Biochemist: The target is a rhodanese domain-containing protein from Flavobacteriaceae, possibly one domain of it, with this sequence: MKNYIVLSLLFVFVSCTSQEKKPIQVVQNVSVEEFNKMIAQKGTQLVDVRTPTEFKAGHLEKAKLINIFDKDFEEQSLKVLDKSKPVYVYCRSGGRSANAAEIYKKAGFTKVYNLVGGYGAWSAKKLKTIK
The binder is an 83-residue minibinder, and its starting sequence is: SEILTIITHIIQIIATIRYIRESRELEKLLEETLATPPKDKDDEKFKKMKIRILTKELKDLRRDHIRIQIATDIVLIIIAILD

Predicted complex (target, then binder):
């Protein structure tokens, strides 16, 4: 009786400590608060994938404009971005930048952070913007 | 109360103006994209991707706008019941 209980508890412990290795997510969707904190570090790779008209109307400080609708979007990105470093992407509402993030993943970037709610959510929180 | 009703209507008007402004550029870009014939197979793939992204963003903007209008209409109904 006691031996079966001890063996049963050991089996439960082995099962609980057994972990399946989960794949590392290359693309992560992050909140405005998290995104703001992450991009505050010096040397952060921040990309605005909107149109030039949208960028001129207001954008995040330090953002590089690379329009996802340009046919050479990936070529432009690879000229200025380091694949070994995190890249932070945003658009108006998160849709365009989610697609840009998948392009970066396929291009060999290992950490890509997408701003949930995009520039709209950023400006609604009254965080700093540049014209 | 009349004040709460007025404030709610102002919120609806602001939301509508914002929706029109935000969708206008994307609608124009979609129209231009649809009107431009592709030059080759690579350009056709790019055009399809661009249409797909623009269509979904416009659909999401419309959905979010409708949700705001319904939510504010529910608030107006609650105000009317409490009177």
Where do the two meet?

Structural biologist: On the target, the site combines helix residues Thr53, Glu54, Ala57, Gly95, Arg96 and Asn99 with loop residues Thr51, Ile68, Phe69, Asp70, Lys71, Arg92 and Ser93. Every structure and binding effect here comes from computation, not from the bench. On the binder's helix 1, Glu25 hydrogen-bonds to Thr51 and rests on Thr53, while Leu29 meets Phe69. On helix 2, Lys50, Ile53 and Leu54 also meet Phe69, and Ile53 reaches Asn99, to which Arg52 hydrogen-bonds. Phe46 covers Asp70 and Lys71, Asp43 pairs with Lys71, and Glu57 forms salt bridges with Arg92 and Arg96.

Biochemist: Is it true, as my colleague thinks, that the E25H + F46S + K50F variant is predicted to bind more poorly than the starting design?

Structural biologist: Yes, your colleague is right: predicted binding is far worse, so the starting design remains the incumbent. The model finds no reliable placement for this variant, so its new contacts can't be read. Serine is small and polar, and probably can't replace Phe46's cover over Asp70 and Lys71, but the three mutations aren't separated.

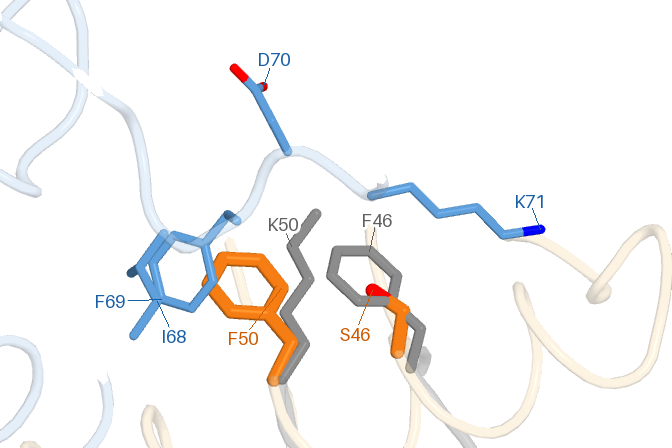
F46S and K50F near the target's Ile68, Phe69, Asp70 and Lys71, with old side chains in gray, new ones in orange and target residues in blue. Here and below, any dashes link polar atoms that lie close in one sampled model; some don't hold up in repeat predictions, and the text doesn't count them.

Biochemist: If E25M + F46Y + I53V were adopted, would it be worth keeping for binding purposes?

Structural biologist: No, predicted binding declines sharply, and the incumbent stands. Again the pose is too uncertain to show what replaces the old contacts. Methionine lacks glutamate's charge and is a poor hydrogen-bonding partner for Thr51, which may contribute. Tyrosine at 46 and valine at 53 changed too, so the blame can't be assigned.

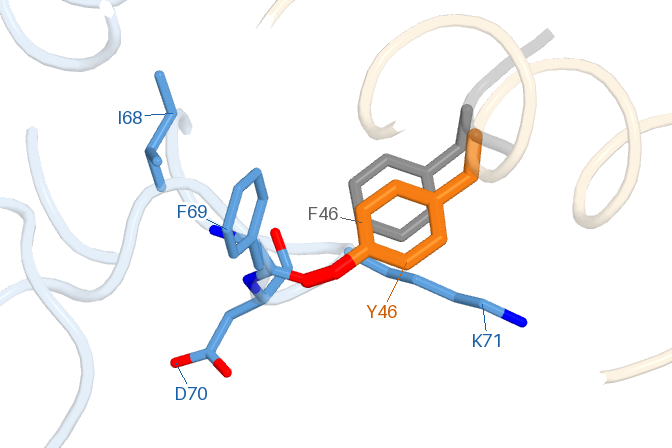
F46Y near the target's Ile68, Phe69, Asp70 and Lys71.

Biochemist: Can the E25K variant out-bind the incumbent in the predictions?

Structural biologist: No, it falls far short, and this time a single mutation is responsible. Glu25's hydrogen bond to Thr51 and its contact with Thr53 can't be traced into a trustworthy new pose. Lysine reverses the charge, which may sit badly in a site that already holds Arg92 and Arg96. The starting design is still the one to beat.

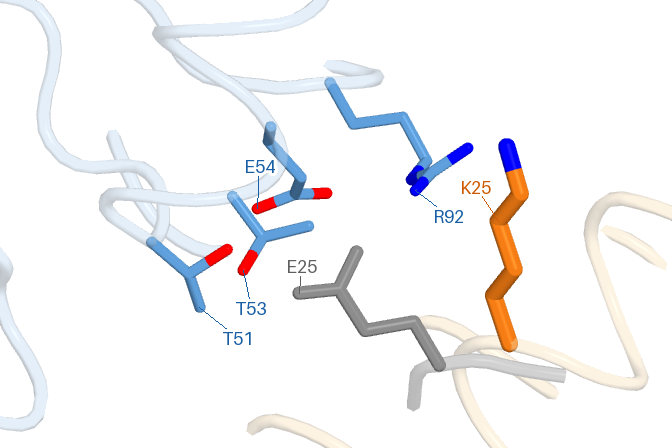
E25K near the target's Thr51, Thr53, Glu54 and Arg92.

Biochemist: Does E25Y + F46N + L54G + E57W weaken predicted binding?

Structural biologist: Yes, it does, by a wide margin, and it isn't carried forward. The modelled pose is unreliable once more. Tryptophan has no negative charge with which to keep Glu57's salt bridges to Arg92 and Arg96, a likely cost. Glycine also removes the Leu54 side chain that met Phe69, so several losses may be combined here.

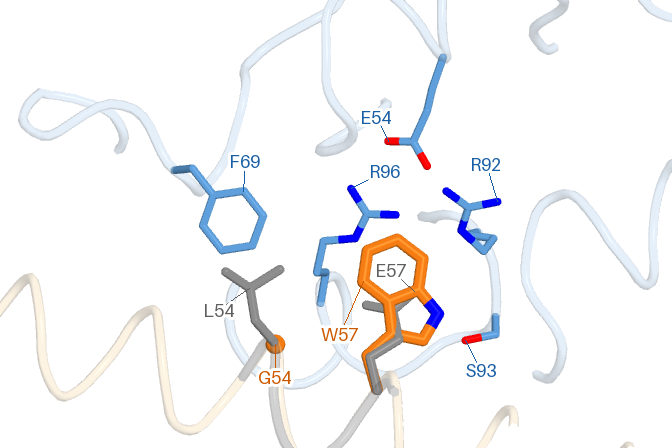
L54G and E57W near the target's Glu54, Phe69, Arg92, Ser93 and Arg96.

Biochemist: How is the predicted favourability of binding affected by E25R?

Structural biologist: It goes down, clearly, though less drastically than with lysine at the same position. The incumbent keeps Glu25. The new contacts are again unresolved, but arginine also puts a positive charge where a negative one was, so the same inference about charge fits both variants.

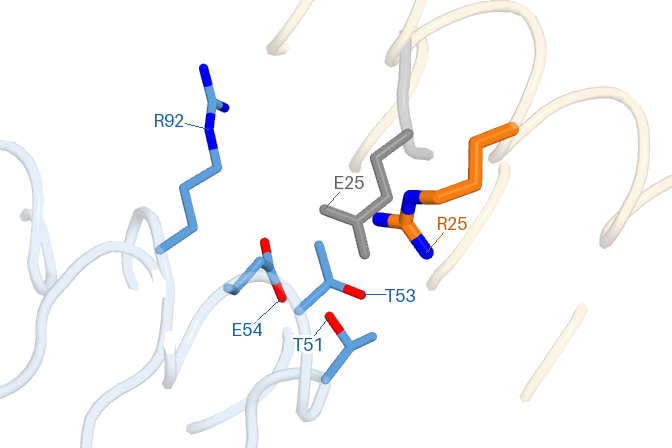
E25R near the target's Thr51, Thr53, Glu54 and Arg92.

Biochemist: Is it true, as my colleague thinks, that the K50L variant is predicted to bind more poorly than the incumbent?

Structural biologist: No, it is predicted to bind much more strongly, and it becomes the new incumbent. On helix 2, both the old lysine and the new leucine rest on Phe69. A nonpolar side chain may suit that aromatic ring, but because the listed contact is the same, the contacts alone don't explain so large a gain.

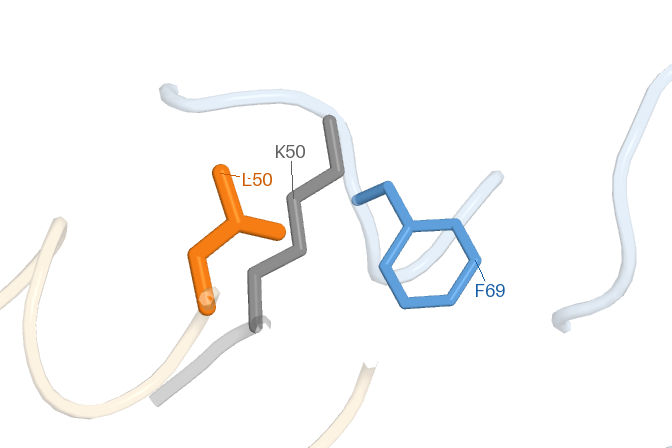
K50L near the target's Phe69.

Biochemist: If F46N + L50K + E57S + I77L were adopted, would it be worth keeping for binding?

Structural biologist: No, predicted binding declines severely, so Leu50 and the rest of the incumbent stay. The pose is not dependable. Ile77 had no steady contact with the target, whereas Glu57 held Arg92 and Arg96 through salt bridges. Serine is uncharged and can't form them, a plausible part of the loss, though Phe46 and Leu50 changed as well.

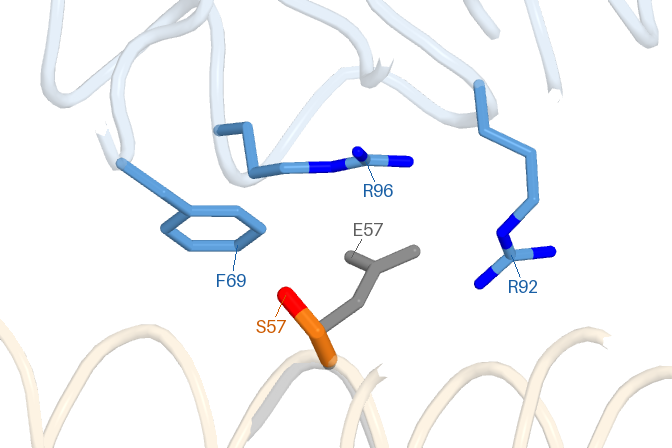
E57S near the target's Phe69, Arg92 and Arg96.

Biochemist: Can the I10A + E25H + L50K + I53L variant out-bind the incumbent in the predictions?

Structural biologist: Yes, it can, by a plain margin, and all four mutations are carried forward. Residue 10 stays away from the target. His25 hydrogen-bonds to Thr51 and rests on Thr53, Lys50 still meets Phe69, and Leu53 keeps Ile53's contacts with Phe69 and Asn99. Phe46 now reaches Phe69 and Glu57 rests on Arg92, while Leu26 and Leu29 leave Phe69. The binder's Glu22 also moves away from the target's Glu54, which may relieve repulsion. No single mutation can claim the gain, and the return of lysine shows that leucine at 50 isn't essential.

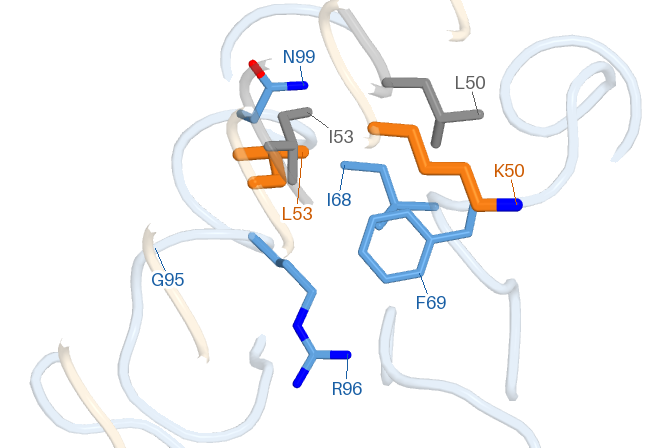
L50K and I53L near the target's Ile68, Phe69, Gly95, Arg96 and Asn99.

Biochemist: Does E57D weaken predicted binding?

Structural biologist: No, predicted binding looks unaffected, and the incumbent keeps Glu57. Aspartate retains both salt bridges, to Arg92 and Arg96. It adds a hydrogen bond to Ser93 and one from its own backbone to Arg92, but it sits near the target's Glu54. That like charge may offset the gains. Nearby, His25 comes to rest on Glu54 and Asp60 hydrogen-bonds to Ser93.

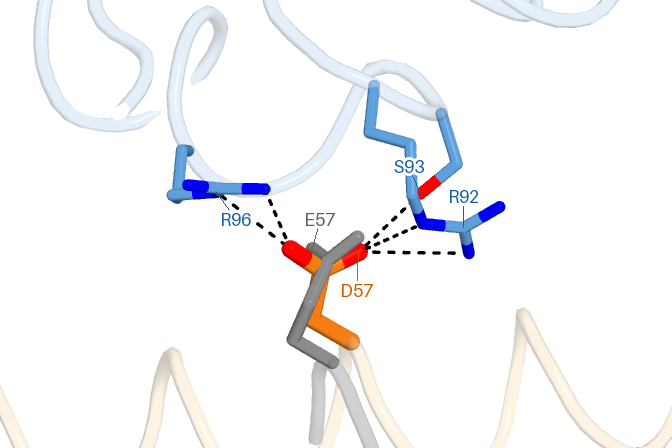
E57D near the target's Arg92, Ser93 and Arg96.

Biochemist: How is the predicted favourability of binding affected by L26Y?

Structural biologist: It is essentially unchanged, so Leu26 stays. On helix 1, leucine only grazes Glu54. Tyrosine hydrogen-bonds to Glu54, Arg92 and Arg96 and rests on the first two, as its polar hydroxyl and larger ring might allow. Glu57 trades its packing against Arg92 for a backbone hydrogen bond to it. Why so many added contacts bring no predicted gain isn't clear from the model.

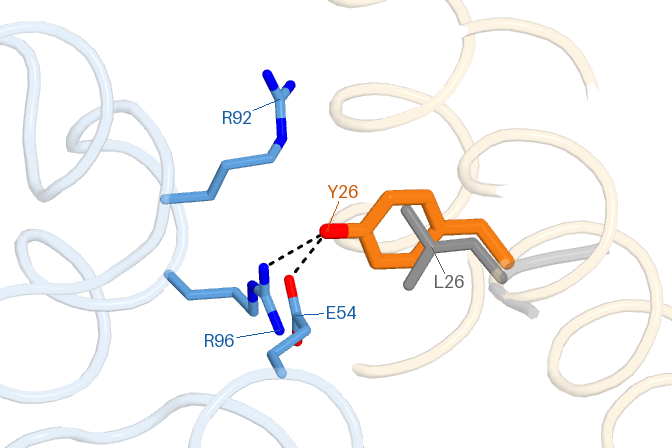
L26Y near the target's Glu54, Arg92 and Arg96.

Biochemist: Is it true, as my colleague thinks, that the E22F + F46L + L53Q + E57N variant is predicted to bind more poorly than the incumbent?

Structural biologist: Yes, your colleague is right, and the predicted drop is large. The incumbent is retained. Without a credible pose, only the old contacts are known: Glu22 skims Arg92, Phe46 covers Phe69, Asp70 and Lys71, Leu53 meets Phe69 and Asn99, and Glu57 pairs with both arginines. Asparagine is neutral and would forfeit those salt bridges, which probably hurts, but the other three mutations may matter too.

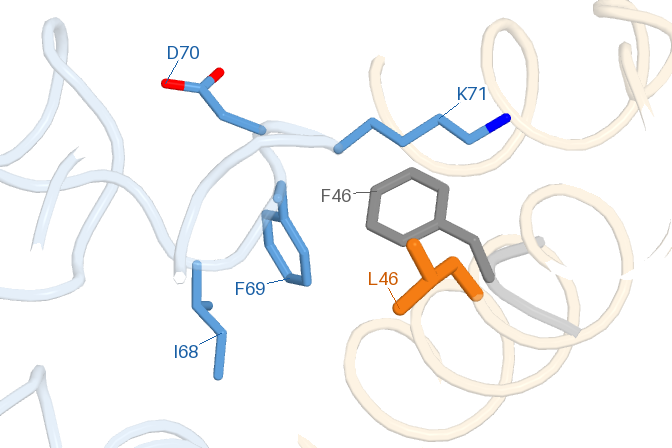
F46L near the target's Ile68, Phe69, Asp70 and Lys71.

Biochemist: If E22W + E57D + D64E were adopted, would it be worth keeping for binding?

Structural biologist: Yes, predicted binding plainly improves with it, and the variant becomes the incumbent. On helix 1, Glu22 barely reached Arg92, whereas Trp22 lies against Thr53, Glu54 and Ala57. Asp57 makes the same contacts as when it was tried alone, and Glu64 keeps Asp64's salt bridge with Arg92. Since E57D alone changed little, the gain probably depends on another mutation or on the combination. Tryptophan's large surface is a reasonable candidate, not a proven one.

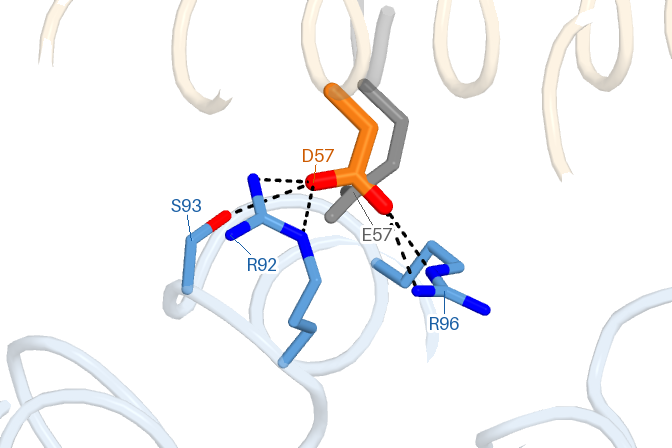
E57D near the target's Arg92, Ser93 and Arg96.

Biochemist: Can the D43E + M49L + D57E + E64Q variant out-bind the incumbent in the predictions?

Structural biologist: No, it falls far short, and none of it is kept. Glu43 preserves the pairing with Lys71, and Glu57 still bridges Arg92 and Arg96, though it loses Ser93. Leu49 has only a marginal hold on Asn99, where Met49 rested. Gln64 is neutral, so it loses the salt bridge with Arg92, a likely contributor among four changes.

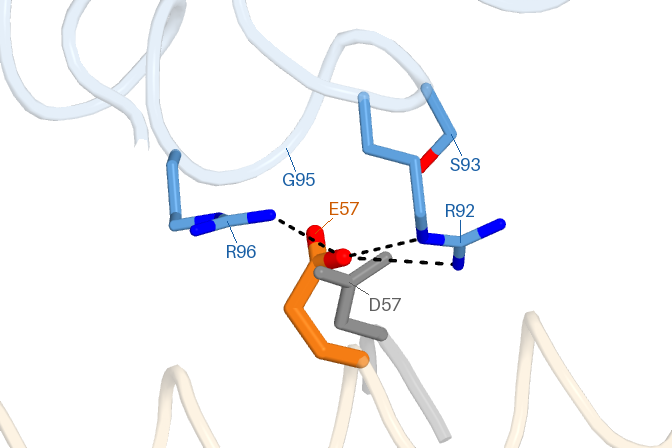
D57E near the target's Arg92, Ser93, Gly95 and Arg96.

Biochemist: Does W22E + H25E + L53I + E64D weaken predicted binding?

Structural biologist: Yes, it does, and heavily, so the incumbent is untouched. Glu22 gives up tryptophan's contacts with Thr53, Glu54 and Ala57 for a glancing one with Arg92. Glu25 still hydrogen-bonds to Thr51 but now lies near Glu54, where like charges may repel. Ile53 loses Arg96, and Asp64 no longer reaches Arg92. The damage can't be divided among them.

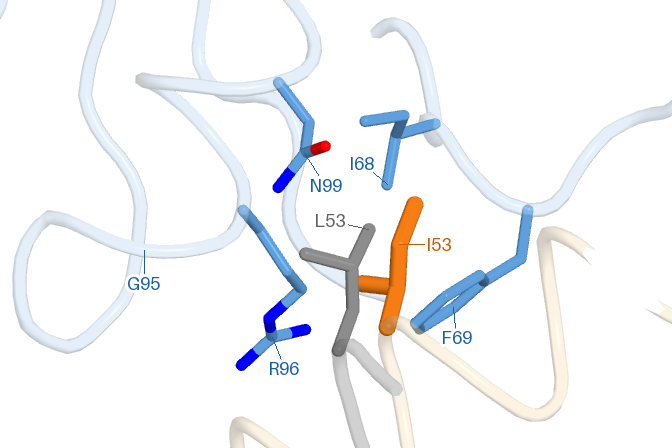
L53I near the target's Ile68, Phe69, Gly95, Arg96 and Asn99.

Biochemist: How is the predicted favourability of binding affected by R52V + L53V + L61M?

Structural biologist: It goes down, clearly but not drastically, and the incumbent holds. Arg52 had only a slight contact with Asn99, and Val52 has none. Val53 still meets Phe69, Arg96 and Asn99, and Met61 stays on Arg92, but Met49 loses Asn99. Valine's smaller side chain may fill the space at 53 less well, although the contacts don't settle it.

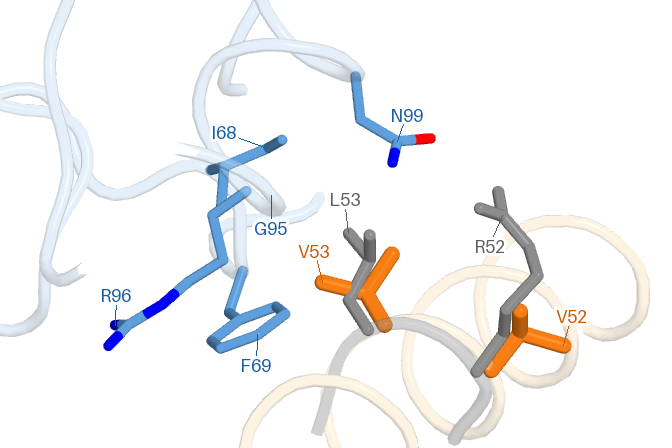
R52V and L53V near the target's Ile68, Phe69, Gly95, Arg96 and Asn99.

Biochemist: Is it true, as my colleague thinks, that the D60Y variant is predicted to bind more poorly than the incumbent?

Structural biologist: Yes, your colleague is right: predicted binding is plainly worse, and Asp60 stays. Aspartate only skims Arg92 and Ser93, while Tyr60 rests on Ser93. Trp22 gains Arg92, but Asp57 loses both its salt bridge and its backbone hydrogen bond to that arginine. Swapping a small acid for a bulky neutral ring probably disturbs the charge pairing there.

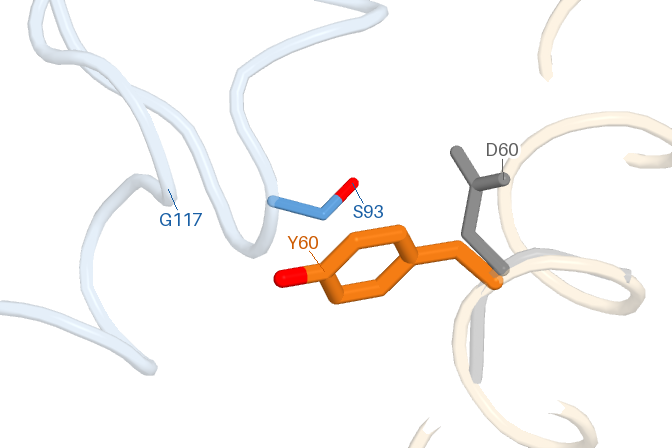
D60Y near the target's Ser93 and Gly117.

Biochemist: If F46L were adopted, would it be worth keeping for binding?

Structural biologist: Not especially; predicted binding barely changes, so Phe46 stays. Leu46 touches Lys71 but gives up Phe69 and Asp70, and Asp43 loses its packing against Lys71. Leucine is still nonpolar, which may be enough at this position.

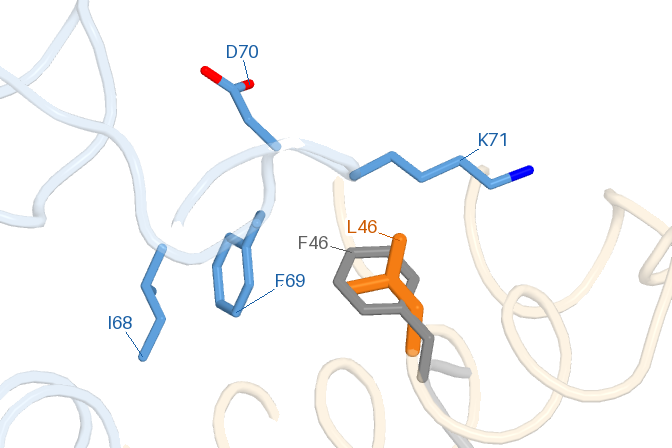
F46L near the target's Ile68, Phe69, Asp70 and Lys71.

Biochemist: Which design is best overall, then?

Structural biologist: The incumbent that gained E22W + E57D + D64E, which also carries I10A, E25H and I53L, with lysine back at 50. It is predicted to bind far better than the starting design. Its sequence is: SEILTIITHAIQIIATIRYIRWSRHLEKLLEETLATPPKDKDDEKFKKMKIRLLTKDLKDLRREHIRIQIATDIVLIIIAILD

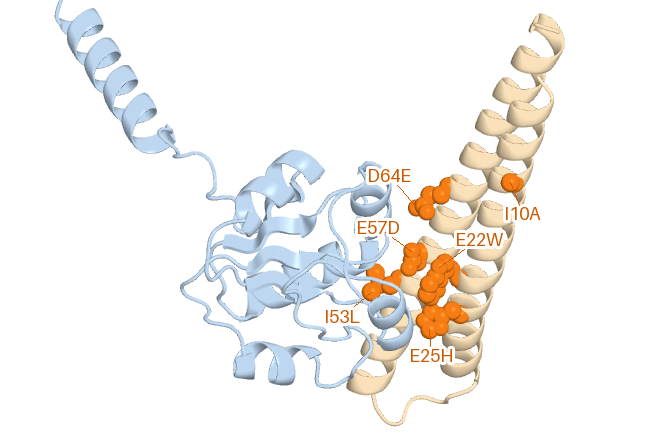
The whole final complex, with the target in pale blue, the binder in pale orange and the side chains that differ from the start as orange spheres.

Biochemist: What does this target want from a binder?

Structural biologist: The predictions favor a nonpolar patch around the target's Phe69, flanked by acids. Binder positions 53 and 54 supply leucines there. Position 50 accepts lysine or leucine, and position 46 takes phenylalanine or leucine about equally, while serine and asparagine at 46 appear only in losing combinations.

Arg92 and Arg96 call for a negative charge at 57, where aspartate and glutamate look interchangeable when swapped alone. Every neutral replacement there came in a variant that fell badly, though never by itself. An acid at 64 can add a salt bridge to Arg92, and Asp43 does the same for Lys71.

On helix 1, tryptophan at 22 offers broad contact with Thr53, Glu54 and Ala57, and histidine at 25 serves Thr51 and Thr53, though both arrived in combinations. The clearest warnings come from single mutations: avoid lysine or arginine at 25, and tyrosine at 60.